# Side-chain changes in a minibinder for an HxlR-family regulator

A lone phenylalanine stands out among the arginines, prolines and polar residues of one face of the target, a bacterial DNA-binding transcriptional regulator of the HxlR family. The binder was a helical protein of 69 residues.

Target sequence: MAERKENSTNSVNRKCIVESNDLSYAIDMVGGRWKLLILVNLEKKKLRFNEIRKAMSSITERMLTLQLRELEADGLISRTVYAEVPPRVEYELTEISTELIPIWKKLCAWGARHRKARA

Starting binder: MSKEEKEEEERIEDLFELLKKLSPEQREKFKKQLKEALKSKDSDDRREKIFLIYLMAMEAVEERKKEQQ

The predicted pose of the binder on its target:
């Protein structure tokens, strides 16, 4: 524990507080009902707006549009506009958000175990 | 009214609310683009065109706010 000055009891408490703040930040970025689910749909390839919409039948178009805007503003997805006829838009994960893939897979596994434990 | 028709109508209403924040000239430009998008009989194509128009209108509103600051 006290191998260095910064590993004192106060240093450990500050590290726990910092890690809790980092978790709060992650929740602000991908928390809520839809954001992680949108990212999951983009795992394997970039998708057009309508492809995401069809994969997520319970989200409204208005909500999907808002969620995509927030994810883009936060740097978790990138948007490409193809100026073809007709024009189209594709979304894909950014490099940082691909790091979430193993994380949400573990979250899914935990969720499945917890649901079964409570059945 | 179908779920698809209701969602399209809501998106168009959202677009018109954004257009109120633009100059009359910009508003008419986006209205013309919407009129052209609505001519598409392919529902997927029409939805994507309306979505793109909405994104561009949103960006124009943001740009206008920066110029007025």
């Amino acid at each position: 524990m006290a191998e260095r000055k910064e590993n004192s009891t106060n240093s450990v408490n500050r590290k726990c507080i910092v890690e809790s703040n980092d978790l709060s930040y992650a929740i602000d970025m991908v928390g809520g009902r839809w954001k992680l689910l949108i990212l999951v749909n983009l795992e394997k390839k970039k998708l057009r707006f309508n492809e995401i919409r069809k994969a997520m039948s319970s989200i409204t178009e208005r909500m999907l549009t808002l969620q995509l805007r927030e994810l883009e503003a936060d740097g978790l997805i990138s948007r490409t506009v193809y100026a073809e006829v007709p024009p189209r838009v594709e979304y894909e994960l950014t490099e940082i958000s691909t790091e979430l893939i193993p994380i949400w897979k573990k979250l899914c596994a935990w969720g499945a175990r917890h649901r079964k434990a409570r059945a | 009214m179908s779920k698809e028709e209701k969602e399209e109508e809501e998106r168009i209403e959202d677009l018109f609310e954004l257009l109120k924040k633009l100059s009359p000239e910009q508003r008419e430009k986006f209205k013309k683009q919407l009129k052209e998008a609505l001519k598409s009989k392919d529902s997927d194509d029409r939805r994507e065109k309306i979505f793109l128009i909405y994104l561009m209108a949103m960006e124009a509103v943001e740009e206008r706010k920066k110029e007025q600051q």

All structures and binding effects here, however plausible, were computed and not measured. Each trial changed the running best, initially the starting binder, which could not be placed reliably on the target.

## Isoleucine for Glu7, histidine for Asp14

The first trial removed two acids from the binder's first helix, with isoleucine in place of Glu7 and histidine in place of Asp14. Neither acid had a known partner. Predicted binding moved downward. The pose remained uncertain, leaving no contacts to explain why.

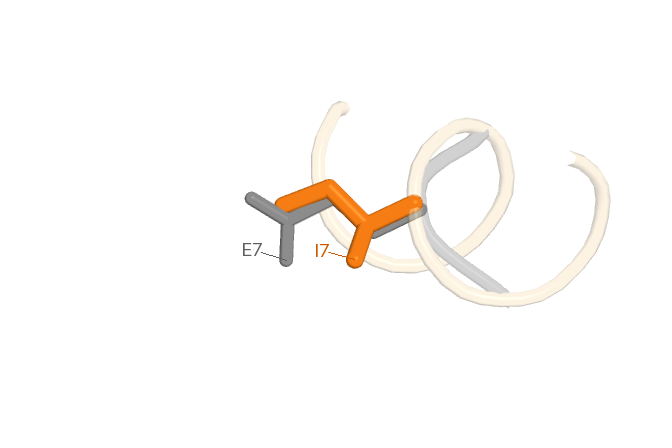
Isoleucine replacing Glu7, with the old binder overlaid on the new pose (old side chain gray, new orange; target residues, blue in these views, are too distant to appear). The close-ups each come from a single predicted structure, whose polar contacts are dashed; some don't hold up in repeat predictions, and the text doesn't count them.

## Glutamine for Glu7

Glutamine in place of the binder's Glu7 kept the shape but removed the charge. Predicted affinity held about level. The binder still had no settled position, and the change was not kept.

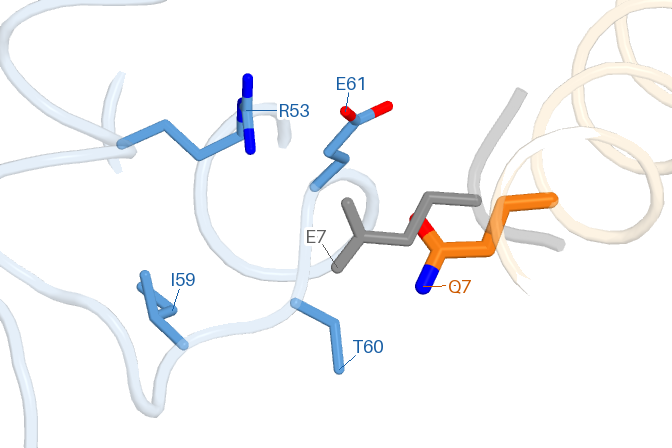
Glutamine replacing Glu7, with target Arg53, Ile59, Thr60 and Glu61.

## Lysine for Leu52

Lysine in place of Leu52 put a charge at a hydrophobic position in the binder's third helix. The complex was predicted to form less readily. No dependable pose emerged to show the cause.

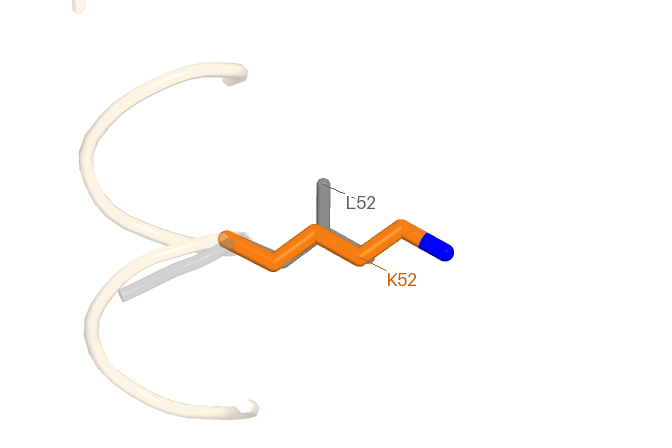
Lysine replacing Leu52, with the old binder overlaid on the new pose and no target residue in range.

## Lysine for Glu7, leucine for Glu48

Lysine in place of Glu7 reversed one binder charge, and leucine in place of Glu48 removed another. The direction of modelled binding was downward. Losing acids may suit an arginine-rich target poorly, but no reliable contacts supported that reading.

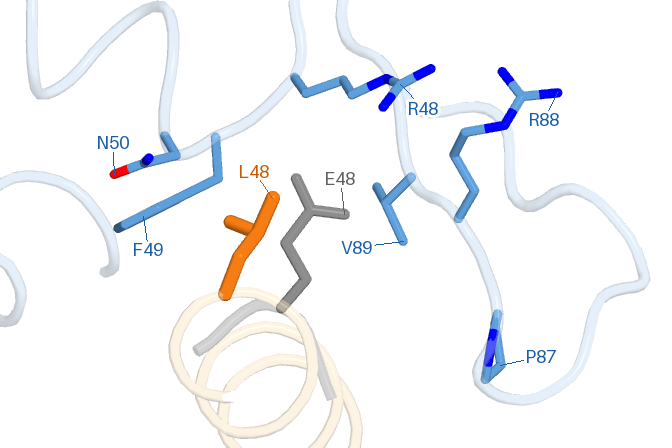
Leucine replacing Glu48, with target Arg48, Phe49, Asn50 and Val89.

## Lysine for Glu7, phenylalanine for Tyr54

Lysine in place of Glu7 came next with phenylalanine in place of Tyr54, which removed a hydroxyl from the binder's third helix. As a result, predicted affinity decreased. Placement stayed doubtful, and the two effects could not be separated.

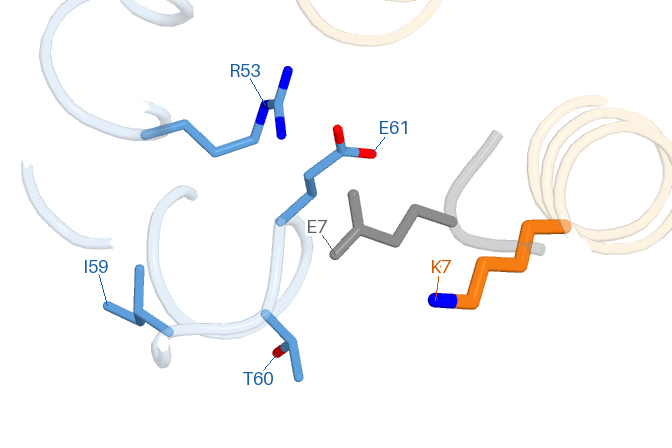
Lysine replacing Glu7, with target Arg53, Ile59, Thr60 and Glu61.

## Threonine for Asp44, leucine for Glu48

Threonine in place of Asp44 and leucine in place of Glu48 neutralized two acids a turn apart on the binder. The complex was expected to form less readily, again without a trustworthy pose to interpret.

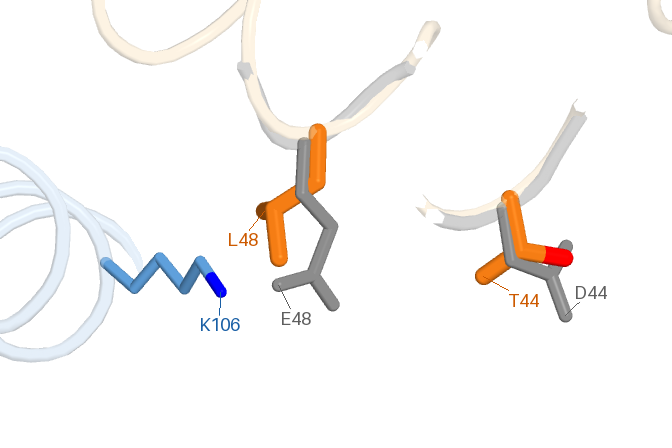
Leucine replacing Glu48 and threonine replacing Asp44, with the old binder overlaid on the new pose and target Lys106 shown.

## Leucine for Arg47, histidine for Met58

The binder's third helix took leucine in place of Arg47 and histidine in place of Met58, neither of which had established contacts. Computed binding trended downward. The interface stayed unresolved, so neither change could be singled out.

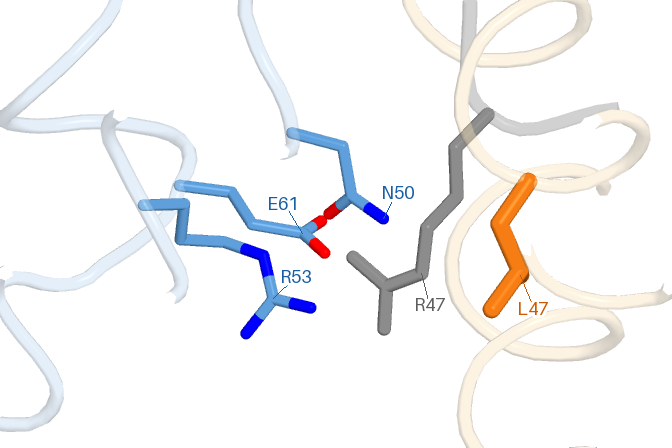
Leucine replacing Arg47, with target Asn50, Arg53 and Glu61.

## Leucine for Met58

Leucine in place of the binder's Met58 exchanged a flexible hydrophobic side chain for a branched one. Predicted affinity increased, and this became the running best. The binder now had a credible pose, with Leu58 against target Arg69. Leucine favors helices and may have fitted well along the arginine's aliphatic stem.

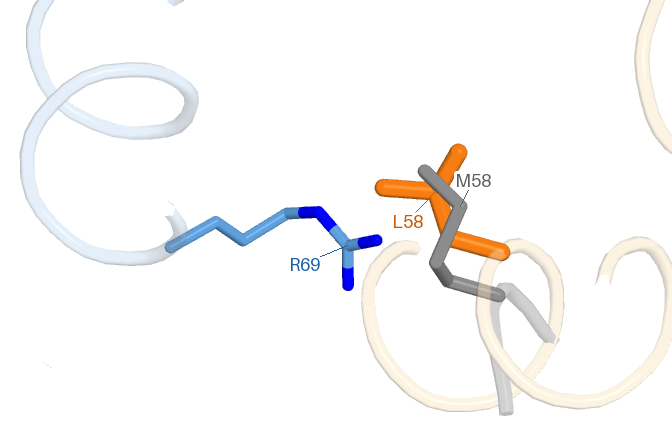
Leucine replacing Met58, beside target Arg69.

## Glutamine for Lys49

Glutamine went in place of the binder's Lys49, which had rested on Pro86 and Pro87 in a target loop. The complex was predicted to form more readily, and the change was carried forward.

Gln49 touched only Pro86. Binder Asp45 also left Pro86, Leu52 left target Val89, and Glu48 lost a hydrogen bond to the backbone of target Asn50. These losses did not explain the gain, though shedding positive charge near a basic surface may have helped.

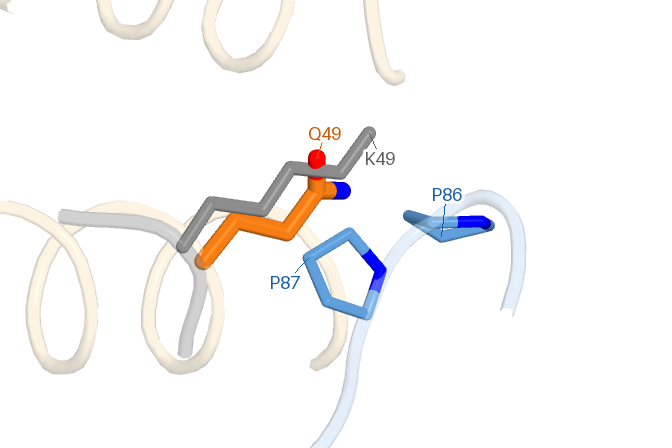
Glutamine replacing Lys49, with target Pro86 and Pro87.

## Leucine for Glu48, tryptophan for Leu55

This trial put leucine in place of Glu48 and tryptophan in place of Leu55. Binder Glu48 had lain against target Arg48 and Val89, forming a salt bridge with the former and a hydrogen bond to the latter's backbone. Leu55 had touched target Arg69 and Arg79.

Predicted binding moved sharply downward, and the pose became unreliable. Leucine could not make the acid's polar bonds, and tryptophan may have been too bulky; either could have been responsible.

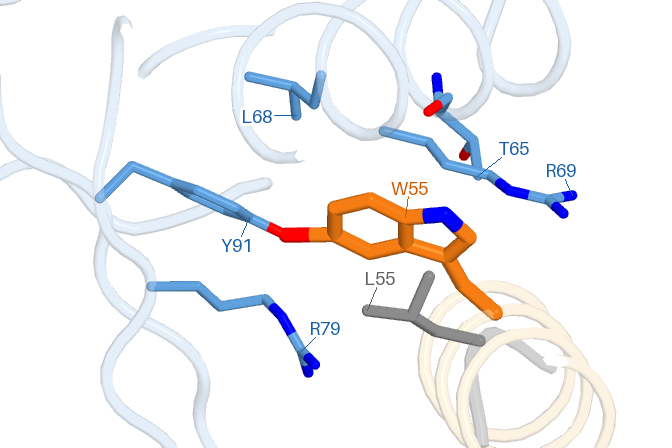
Tryptophan replacing Leu55, with target Thr65, Leu68, Arg69, Arg79 and Tyr91.

## Phenylalanine for Glu48, tyrosine for Phe51

Phenylalanine in place of Glu48 removed the same polar bonds, while tyrosine in place of Phe51 added a hydroxyl to a binder ring nestled among target Phe49, Thr65, Val89 and Tyr91. Modelled affinity decreased steeply. No convincing pose survived. The loss of Glu48, shared with the previous trial, was a likely but unisolated cause.

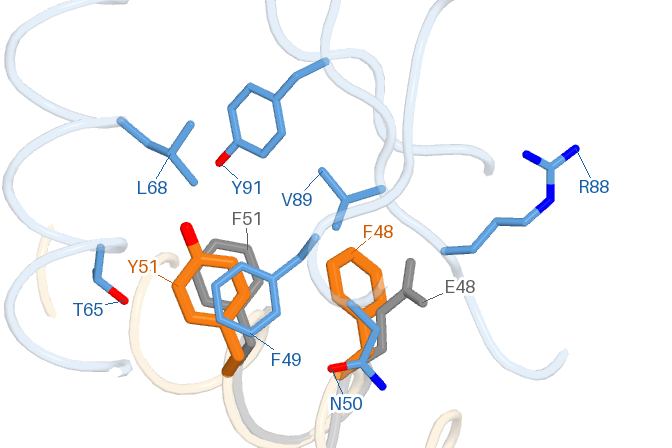
Phenylalanine replacing Glu48 and tyrosine replacing Phe51, laid onto the earlier pose, with target Phe49, Asn50, Thr65, Val89 and Tyr91.

## Isoleucine for Phe51

Isoleucine in place of the binder's Phe51 kept a hydrophobic group at that same patch but removed the ring. The complex was predicted to form far less readily, and the binder lost its defined placement. A smaller, branched side chain probably could not span the surface around target Phe49 and Tyr91.

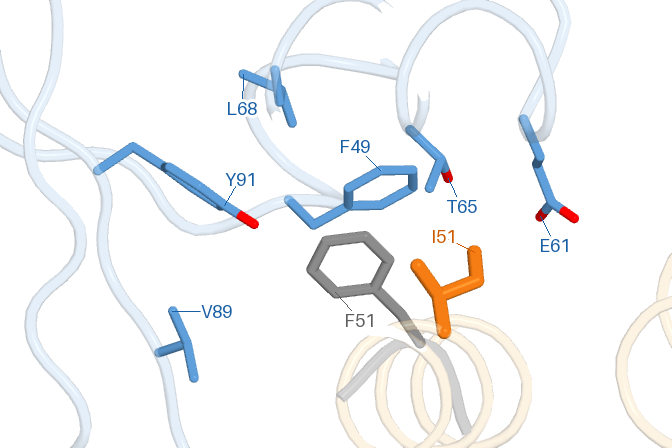
Isoleucine replacing Phe51, with target Phe49, Thr65, Val89 and Tyr91.

## Arginine for Lys3

Arginine went in place of Lys3, which had hydrogen-bonded from the binder's first helix to the backbone of target Ser57. The direction of predicted binding was upward, giving a new running best. Arg3 bonded to the backbones of both Ser57 and Ile59, probably because its broad guanidinium group could reach neighboring carbonyls in that loop.

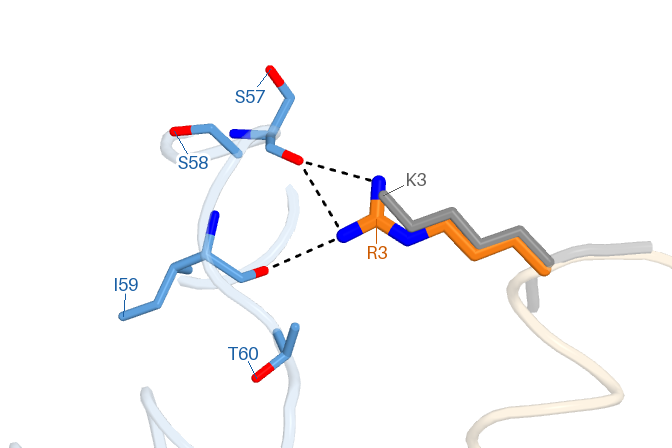
Arginine replacing Lys3, with target Ser57, Ser58, Ile59 and Thr60.

## Isoleucine for Arg47, tyrosine for Phe51

Isoleucine in place of Arg47 came with tyrosine in place of Phe51. Binder Arg47 had formed a salt bridge with target Glu61 but sat near the like charge of Arg53, and Phe51 had covered the aromatic patch. Computed affinity increased, and both changes were kept.

Tyr51 preserved the ring's contacts and added a hydrogen bond to target Tyr91. Ile47 only grazed target Phe49, Asn50, Arg53 and Glu61. Binder Asp44 now bonded to target Asn50 through its side chain instead of its backbone, and Glu48 left Val89 for the Asn50 backbone. Relieved repulsion, the new hydroxyl or both may have helped. Tyrosine was tolerated here, which pointed further toward Phe48 as the trouble in its earlier pairing.

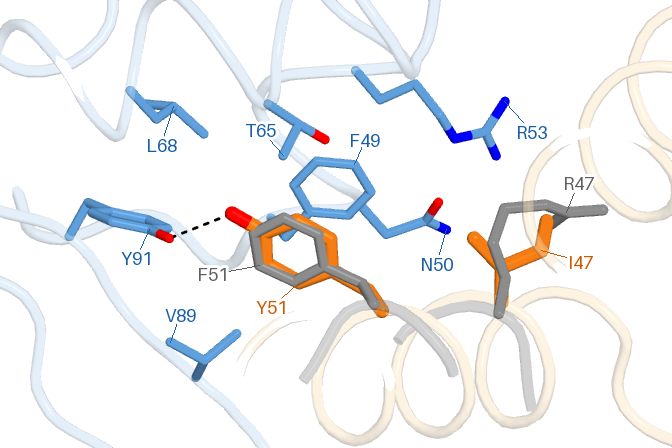
Tyrosine replacing Phe51 and isoleucine replacing Arg47, with target Phe49, Asn50, Arg53, Thr65 and Tyr91.

## Alanine for Glu10

Alanine went in place of the binder's Glu10, which had lain against target Arg62. The complex was expected to form less readily. Ala10 scarcely reached the arginine, suggesting that the glutamate's length, opposite charge or both had mattered.

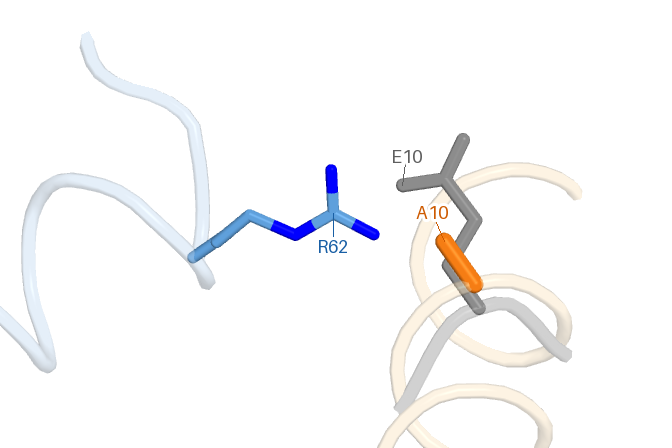
Alanine replacing Glu10, beside target Arg62.

## Isoleucine for Leu52, phenylalanine for Met56

This trial put isoleucine in place of Leu52 and phenylalanine in place of Met56. Binder Leu52 had touched target Val81 and Pro87, while Met56 had no consistent partner. Predicted binding moved upward, and the pair entered the running best.

Ile52 settled against target Pro87, Arg88 and Val89, and Phe56 covered Val81 and Pro87. Binder Asp44, Ile47 and Glu48 gained packing against target Lys54, Asn50 and Phe49, respectively, while Glu7 lost a hydrogen bond to the backbone of target Glu61. Together the new side chains probably covered the strands and proline loop more fully.

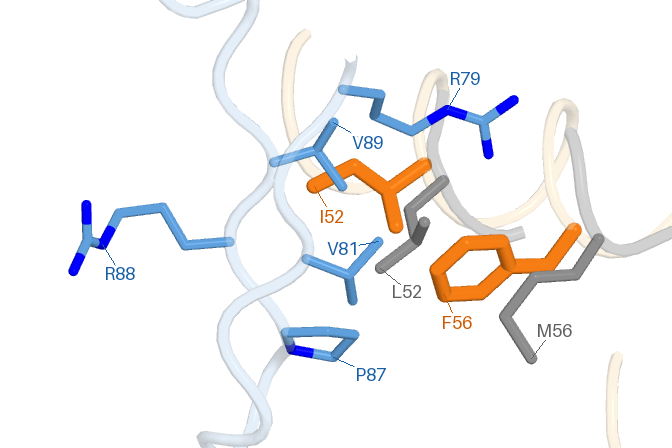
Isoleucine replacing Leu52 and phenylalanine replacing Met56, with target Val81, Pro87, Arg88 and Val89.

## Arginine for Ile47, phenylalanine for Tyr51

Arginine in place of Ile47 and phenylalanine in place of Tyr51 restored two original binder residues. Ile47 had touched target Asn50, and Tyr51 had contacted target Phe49, Thr65 and Tyr91. As a result of the reversal, predicted affinity decreased.

Phe51 kept the packing but lost the hydrogen bond to Tyr91. Arg47 regained its salt bridge with target Glu61 but pressed against Arg53. Binder Glu7 recovered its bond to the Glu61 backbone, and Phe56 left target Pro87. This supported the Ile47 and Tyr51 pair without separating their contributions.

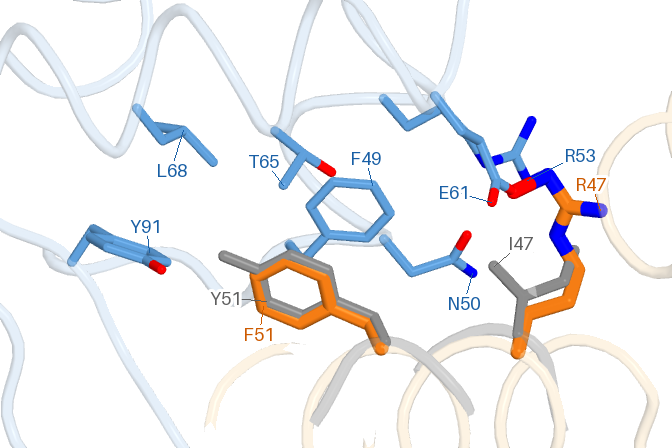
Phenylalanine replacing Tyr51 and arginine replacing Ile47, with target Phe49, Asn50, Arg53, Glu61 and Tyr91.

## What the target favors

The best design carried Arg3, Ile47, Gln49, Tyr51, Ile52, Phe56 and Leu58. It had a confidently modelled interface and far better predicted binding than the start.

Final binder: MSREEKEEEERIEDLFELLKKLSPEQREKFKKQLKEALKSKDSDDRIEQIYIIYLFALEAVEERKKEQQ

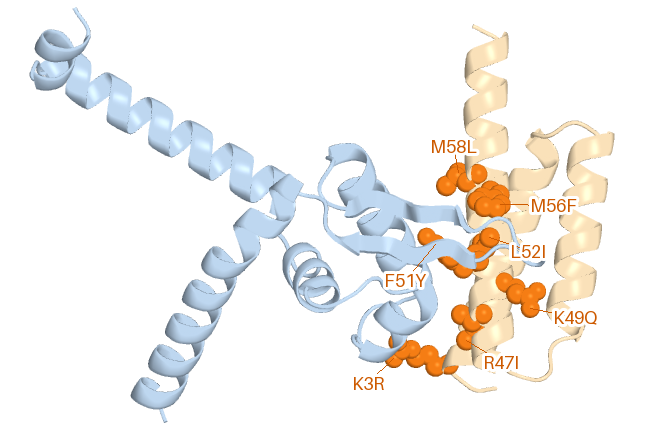
The final complex, with the target pale blue, the binder pale orange and side chains that differ from the start as orange spheres.

The predictions favored an aromatic ring at binder position 51, against target Phe49, Thr65 and Tyr91, with tyrosine preferred when paired with isoleucine at 47. Hydrophobic side chains at 52 and 56 together suited the target's Val81, Pro87 and Val89. Leucine at 58 suited target Arg69, neutral glutamine at 49 suited Pro86, and arginine at 3 suited the backbone of Ser57 and Ile59.

Binder acids met the target's basic rim in the final model: Glu4 paired with Arg53, Glu10 and Asp14 with Arg62, Asp44 with Lys54, Glu59 with Arg79, and Glu62 with Arg69. Of these, only Glu10 was changed alone. Binder Glu48 hydrogen-bonded to the backbone of target Phe49 and Asn50.

The predictions argued against isoleucine at binder position 51, alanine at 10 and lysine at 52. Hydrophobic replacements for Glu48, tryptophan at 55 and arginine at 47 also looked unfavorable, although each was tested only alongside another change.